# Editing a minibinder against a Persicobacter GIN domain

An isoleucine sits next to last in the target chain, offering a branched, oily side chain from a loop beside a leucine-rich strand. That loop and strand form our site on a GIN domain-containing protein from Persicobacter. Nothing here is measured: structures and binding outcomes alike are a model's predictions.

Target sequence: MKNIFLSLLVVLGLSACTETFDIKPEGAMESKTVPLENIDLNRLMLNHHIHLKIATGEQPNLRLTADKNILPYVLVHELENTLDIRLAQSANVSEAYEVQATLVLPKPLRYAQAYDYSSIEILSPFNADSLEVLLRKHANLSAEVHSKFLKATLDDYSKIKLAGHLNDLSLDLQSGAKADTTQLNIN

Starting minibinder, 65 residues: MSKVYLRKRDPDTDEVIEAFITIDPDGNVDVRIRIGDDEYRFTVSAGASNTRSLFLDAILDLRLP

In silico complex, binder last:
């Protein structure tokens, strides 16, 4: 009896320290531009319902579009050459929603990660020596690649669609993950 | 020489399928497939126009429901 109550208090205490915010979409979409200063950004991490399109351009630029009530909970963090974009885990959204992101970078990605219903669409043909991709929890990536090597690790019903050309390919597909390589040439 | 590594885990059976594929400059394909402790190996001669693409699709579709 005493040990059960102590364990319940610890679990309840941890839960009580974690704040959540119930959010109802208003139906009004808003946009904001997030200043990016690092021209060497080449690593991307998305989590929790972020849908990102990326293109090549001379100046880094990130534009976010989401419901007025959701947009304040979209977190952007930049560390070294990594850009991290996510919807705060504390945001409990009551209805279907999408967070759209448009990213322009001057250098090609070397690493792309997407978790939890997030997606990455690389709009320009990708030209770099290598790309590493990690997708989990219903995340998606699509790209036309022209690289020497691509390594993709997919889990939890994530999906990747690849077109273009590679010399070498490594695909690791777990837990219902899928890859579409019908337009991919290996030579 | 091109190399393809494919690994797939079936979510229902937890069985792992691995494929180790090499493609020489003439287009000949060597395939080694490992399923658990079993290993299968075969080659496909150059000349098939879609050999590489068809082979990737076939391996990716193994054990799909």
């Amino acid at each position: 009896m005493k040990n059960i109550f102590l364990s319940l208090l610890v679990v309840l205490g941890l839960s009580a320290c974690t704040e959540t915010f119930d959010i109802k979409p208003e139906g009004a979409m808003e946009s904001k531009t997030v200043p990016l200063e690092n021209i060497d950004l080449n690593r991307l991490m998305l989590n929790h319902h972020i849908h990102l399109k990326i293109a090549t351009g001379e100046q880094p630029n990130l534009r976010l579009t989401a419901d007025k009530n959701i947009l304040p909970y979209v977190l952007v963090h930049e560390l070294e050459n990594t850009l991290d974009i996510r919807l705060a885990q504390s945001a409990n959204v009551s209805e279907a929603y999408e967070v759209q992101a448009t990213l322009v970078l001057p250098k090609p990605l070397r690493y792309a990660q997407a978790y939890d219903y997030s997606s990455i669409e690389i709009l320009s043909p990708f030209n770099a020596d290598s790309l590493e991709v990690l997708l989990r929890k219903h995340a998606n990536l699509s790209a036309e690649v022209h690289s020497k090597f691509l390594k993709a690790t997919l889990d939890d019903y994530s999906k990747i669609k690849l077109a273009g050309h590679l010399n070498d390919l490594s695909l690791d597909l777990q837990s219902g993950a899928k890859a579409d390589t019908t337009q991919l040439n290996i030579n | 020489m091109s190399k393809v590594y494919l690994r797939k885990r079936d979510p229902d059976t937890d069985e792992v399928i691995e494929a180790f594929i090499t493609i020489d400059p003439d287009g000949n394909v060597d395939v080694r497939i490992r399923i658990g402790d079993d290993e299968y190996r075969f080659t496909v001669s150059a000349g098939a126009s879609n050999t590489r693409s068809l082979f990737l699709d076939a391996i990716l579709d193994l054990r799909l429901p």

The binder's first strand pairs, backbone to backbone, with target L169, L171 and L173, while its helix lies against target A179, T181, T182 and I186. Each design is made from the best so far, called the parent, and compared with it. Edited residues always belong to the binder.

## V4T/L6E

Q: In the first strand, V4 rests against target L169 and I186, and L6 against target L171. How would you characterise the binding outcome of V4T/L6E?

A: Predicted binding is greatly impaired, and the parent stays. The model cannot place this design reliably. Polar groups probably suit these oily neighbours poorly, though we cannot divide the blame between the edits.

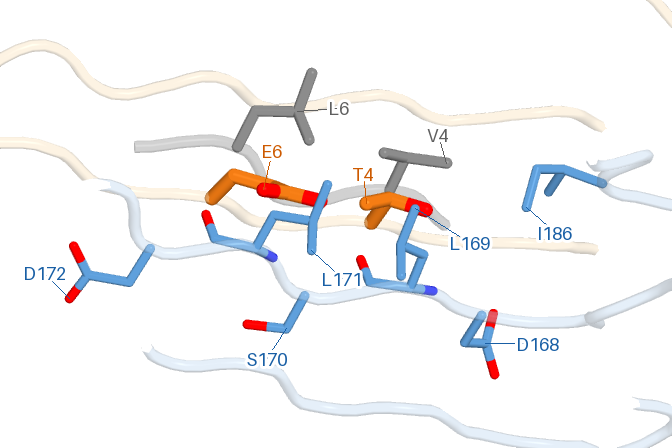
V4T/L6E laid onto the parent's pose, with old side chains gray, new ones orange, and target residues including L169, L171 and I186 blue. These views use one predicted model apiece and draw its polar contacts as dashes; some don't hold up in repeat predictions, and the text doesn't count them.

## K3R/R9E

Q: K3 uses its backbone to bond with target D168 and L169, while R9 pairs with target L173 and hydrogen-bonds to Q174. Is K3R/R9E neutral for binding?

A: Yes, it is predicted to be neutral, and is not kept. The backbone bonds survive, and E9 still leans on target Q174 without the hydrogen bond. Strand pairing uses atoms that old and new residues share, which may explain the tolerance.

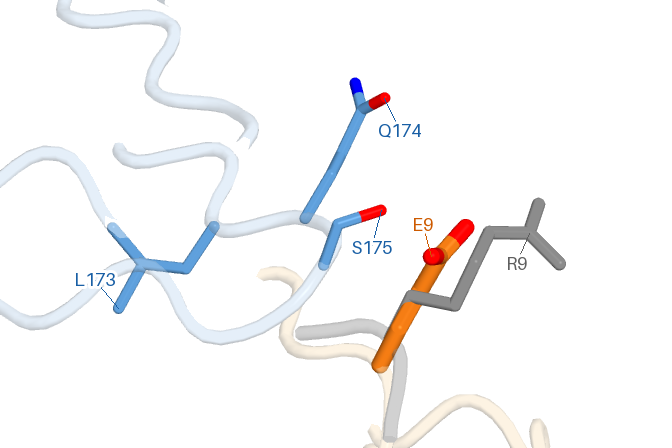
R9E with target L173, Q174 and S175.

## P11E/V29L

Q: Loop residue P11 grazes target G176, and V29, in the third strand, has no lasting target contact. Is P11E/V29L an upgrade over the parent?

A: No, the model calls it a sideways move, and the parent stays. E11 only brushes target S175 and G176, and L29 remains off the interface.

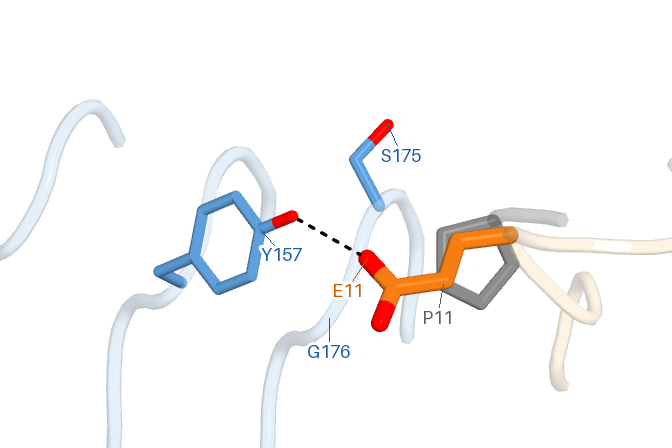
P11E with target Y157, S175 and G176.

## V4A

Q: V4 extends from the first strand to target L169 and I186. What does V4A do to binding?

A: It impairs predicted binding, so valine stays. Alanine scarcely reaches target L169 and loses I186. Binder S2 and K3 gain contacts with target N167, but these apparently cannot replace the lost hydrophobic packing.

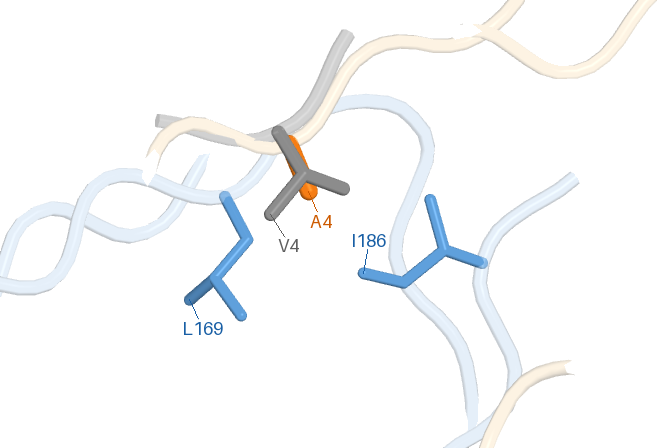
V4A with target L169 and I186.

## K8I/P11Q

Q: K8, in the first strand, lies against target L173, and loop residue P11 skims target G176. Is K8I/P11Q a neutral change?

A: Yes, neutral in the prediction, and neither edit is kept. I8 hardly meets target L173, while Q11 hydrogen-bonds to target Y157 and rests against it and S175. Binder R63 also bonds to the backbone of target A177. Gains and losses may cancel, or may all matter little.

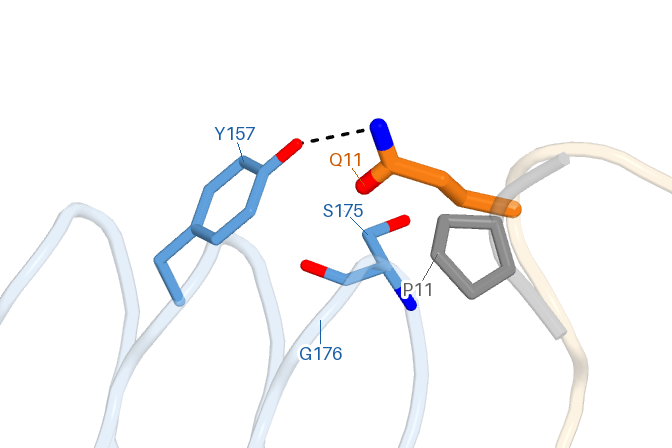
P11Q with target Y157, S175 and G176.

## L56M

Q: Helix residue L56 sits against target I186. Is L56M an upgrade?

A: No, it is a predicted sideways move, so leucine stays. Methionine reaches both T181 and I186 on the target. Its flexible, nonpolar chain seems an adequate substitute, with no evident reward for the added contact.

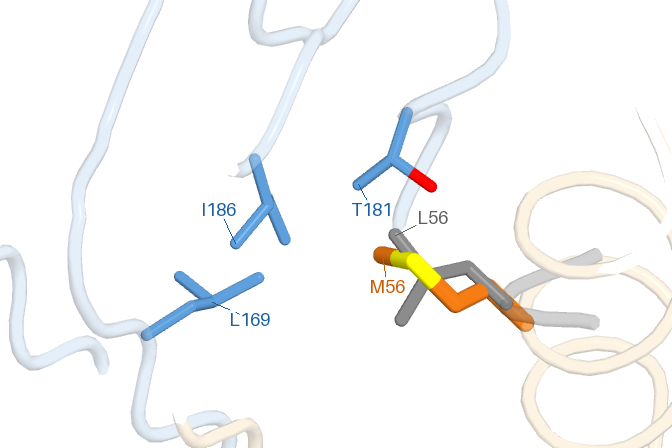
L56M with target L169, T181 and I186.

## S2L

Q: At the start of the first strand, S2 hydrogen-bonds to the backbone of target N167. How does binding respond to S2L?

A: It is severely impaired in the model, and the edit is dropped. No dependable bound arrangement emerges. Leucine lacks serine's hydroxyl and needs more room, so a lost bond, crowding or both could be responsible.

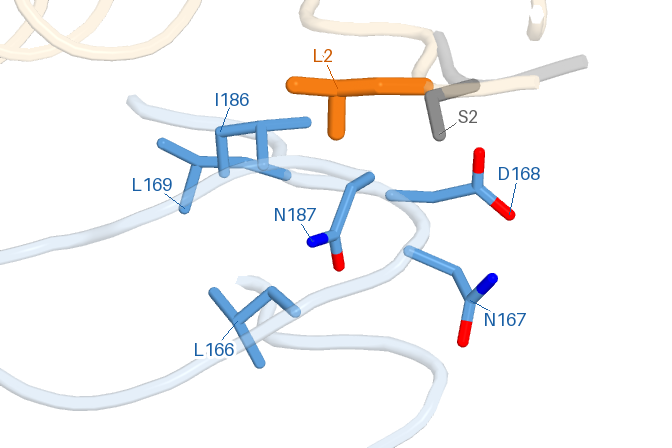
S2L laid onto the parent's pose, with target residues including N167, I186 and N187.

## L6W/D57A

Q: Strand residue L6 meets target L171, and helix residue D57 meets target T182. Is L6W/D57A neutral as far as binding goes?

A: No, it is predicted to be highly detrimental, and the parent stays. The binder's placement becomes uncertain. Tryptophan may be too bulky beside the paired strands, while alanine removes a polar group from the helix; this design cannot separate the two effects.

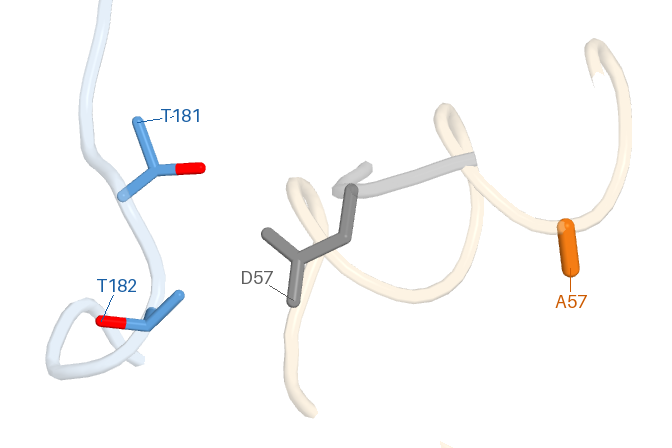
D57A laid onto the parent's pose, with target T181 and T182.

## L6W/R52L

Q: L6 contacts target L171, while helix residue R52 hydrogen-bonds to the backbone of target I186. Is L6W/R52L an upgrade over the parent?

A: No, it is a steep predicted downgrade and is discarded. Again the model settles on no trustworthy complex. Suspicion falls on the tryptophan shared with the previous design, although L6W is not tested alone and leucine cannot make arginine's side-chain bond.

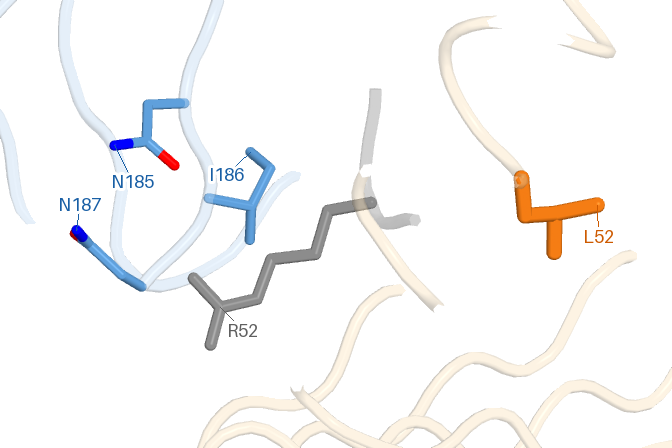
R52L laid onto the parent's pose, with target N185, I186 and N187.

## S53A

Q: In the helix, S53 lightly touches target T181 and T182. How would you describe the outcome of S53A?

A: Predicted binding is essentially unchanged, and serine stays. Alanine brushes the same threonines plus target L184. The hydroxyl appears to contribute little in this parent.

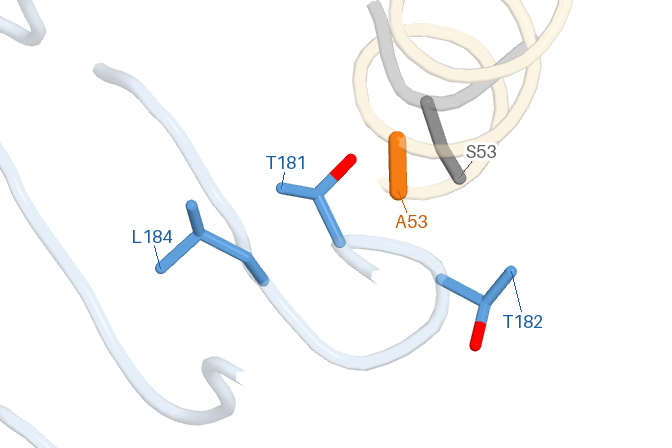
S53A with target T181, T182 and L184.

## F20W

Q: F20, in the second strand, makes no persistent contact with the target. Is F20W neutral?

A: Yes, the computed effect is neutral, and the parent stays. Tryptophan does not engage the target either, so its larger ring presumably has nothing to add.

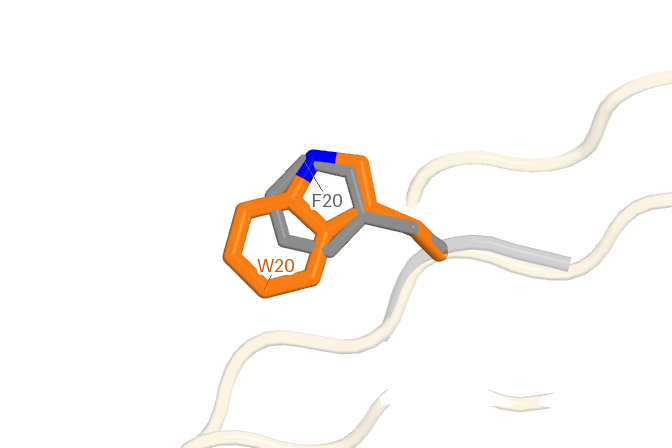
F20W, with no target residue near enough to draw.

## K3H/R52I

Q: The backbone of strand residue K3 bonds to target D168 and L169, and helix residue R52 bonds to the backbone of target I186. Is K3H/R52I an upgrade?

A: No, it is modelled as a sideways move and is not kept. H3 preserves the backbone bonds, while I52 loses the hydrogen bond and merely grazes target I186. Arginine thus looks dispensable, which strengthens the case against tryptophan in L6W/R52L.

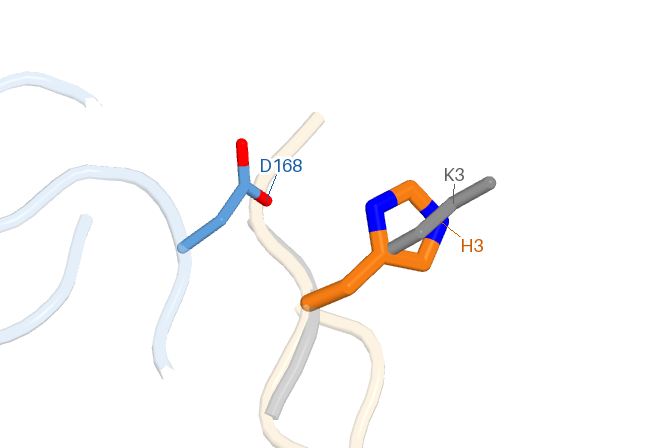
K3H with target D168.

## L6K

Q: L6 reaches from the first strand to target L171. What is the binding outcome of L6K?

A: Predicted binding is greatly impaired, so leucine stays. The model finds no convincing way to seat the binder, and here a single edit is responsible. Taken with the glutamate and tryptophan designs, this suggests that position 6 needs a nonpolar side chain of moderate size.

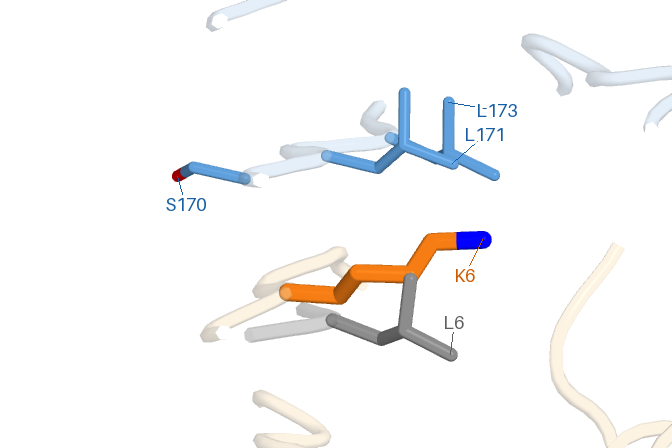
L6K laid onto the parent's pose, with target S170, L171 and L173.

## P11E

Q: Loop residue P11 has only a glancing contact with target G176. Is P11E neutral on its own?

A: Yes, it is predicted to be neutral, and proline stays. This time E11 hydrogen-bonds to target Y157 and the backbone of G176, and lies against Y157 and S175. These contacts bring no clear benefit, perhaps because polar groups at the rim of an interface bond about as well with water.

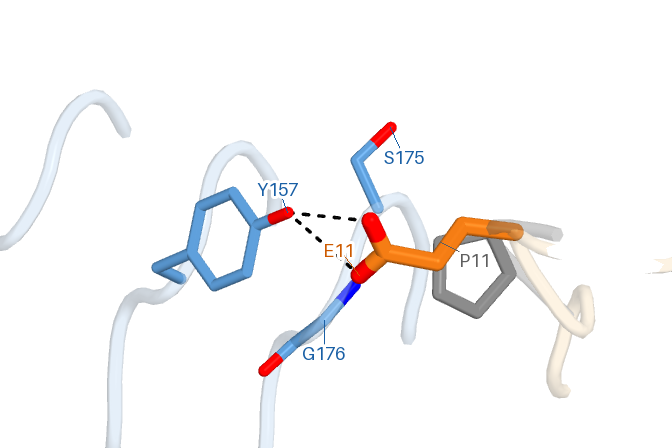
P11E with target Y157, S175 and G176.

## Y5H/K8S

Q: In the first strand, Y5 pairs with target L169 and L171 and covers S170, while K8 leans on target L173. Is Y5H/K8S an upgrade?

A: No, it is a predicted downgrade, and the parent stays. H5 keeps the backbone pairing but no longer covers target S170, and S8 scarcely reaches target L173. Binder L60 also loses its packing against target A179. Smaller side chains probably leave a thinner interface, though neither edit is isolated.

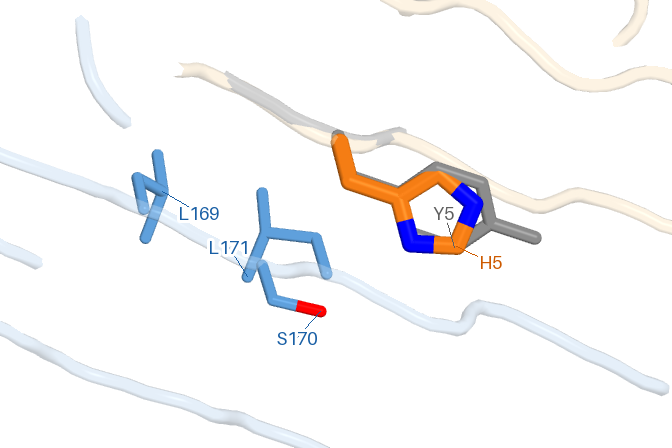
Y5H with target L169, S170 and L171.

## V4I/R52A

Q: Strand residue V4 contacts target L169 and I186, and helix residue R52 bonds to the backbone of that same isoleucine. How would you characterise the outcome of V4I/R52A?

A: Predicted binding is greatly improved, and this design becomes the parent. I4 packs against target I186 but not L169, and A52 only skims I186. Elsewhere, binder L6 gains target L173, the backbone of S49 bonds to target N187, and S53 bonds to the backbone of target I186, while binder I23 loses its contact with I186.

A slightly larger hydrophobe at position 4, together with removal of the long arginine, may let the target's tail settle against the helix. The credit belongs to the pair, since neither edit is tested alone.

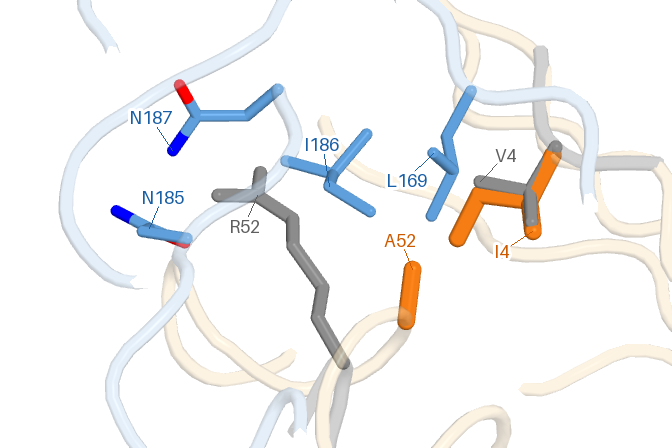
V4I/R52A with target L169, N185, I186 and N187.

## D57N

Q: In the new parent, helix residue D57 hydrogen-bonds to target T181 and rests against T182. Is D57N neutral for binding?

A: No, it is predicted to be beneficial, and it is carried forward. N57 makes the same contacts, while binder R9 loses its backbone pairing with target L173, so the contacts do not explain the gain. Possibly a neutral amide costs less to withdraw from water than a charged carboxylate.

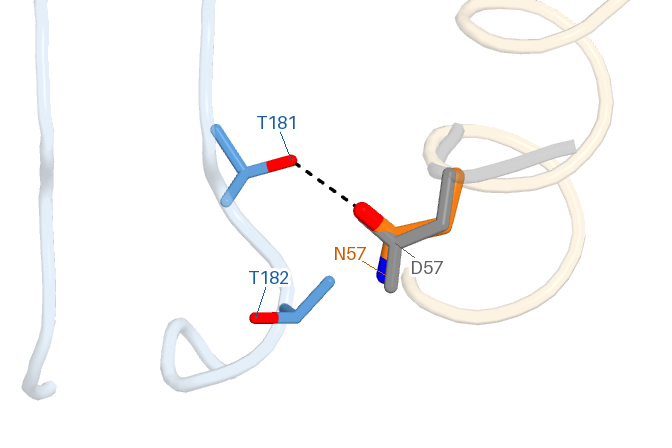
D57N with target T181 and T182.

## V4I/R52A/D57N in the whole complex

The best design overall carries V4I/R52A/D57N. It is predicted to bind far better than the starting design, and its interface is modelled with confidence.

Final sequence: MSKIYLRKRDPDTDEVIEAFITIDPDGNVDVRIRIGDDEYRFTVSAGASNTASLFLNAILDLRLP

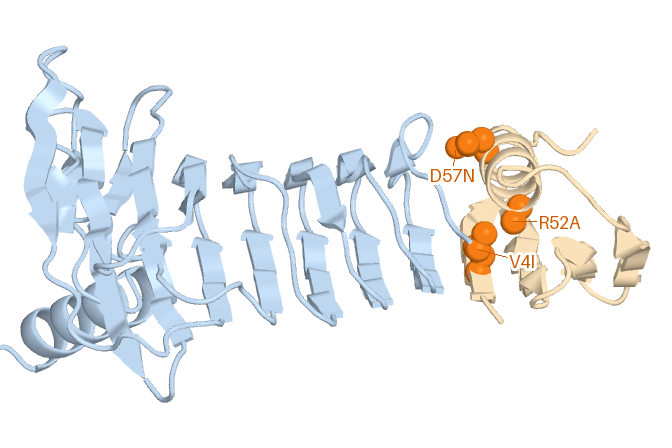
The final complex, with the target pale blue, the binder pale orange and the side chains changed by V4I/R52A/D57N as orange spheres.

## What this target wants

The predictions favour a binder strand paired with target L169, L171 and L173 through the backbone of positions 3, 5 and 7. Along it they favour aliphatic side chains: isoleucine at 4 against target I186, in company with alanine at 52, and leucine at 6 against target L171 and L173. Small, polar S2 bonds to the backbone of target N167 and N187, Y5 covers target S170, and R7 forms a salt bridge with target D172.

On the helix, the predictions favour asparagine over aspartate at 57, beside target T181 and T182, with nonpolar L56 and L60 against target T181. Binder S53, replaceable in the starting design, ends up hydrogen-bonding to target L184, N185 and I186, so its earlier tolerance may no longer hold.

The edits tried at binder positions 3, 9, 11, 20 and 29 offer little predicted gain. The model argues against leucine at 2, alanine at 4, shrinking 5 and 8 together, and placing a charge, or probably a bulky ring, at 6.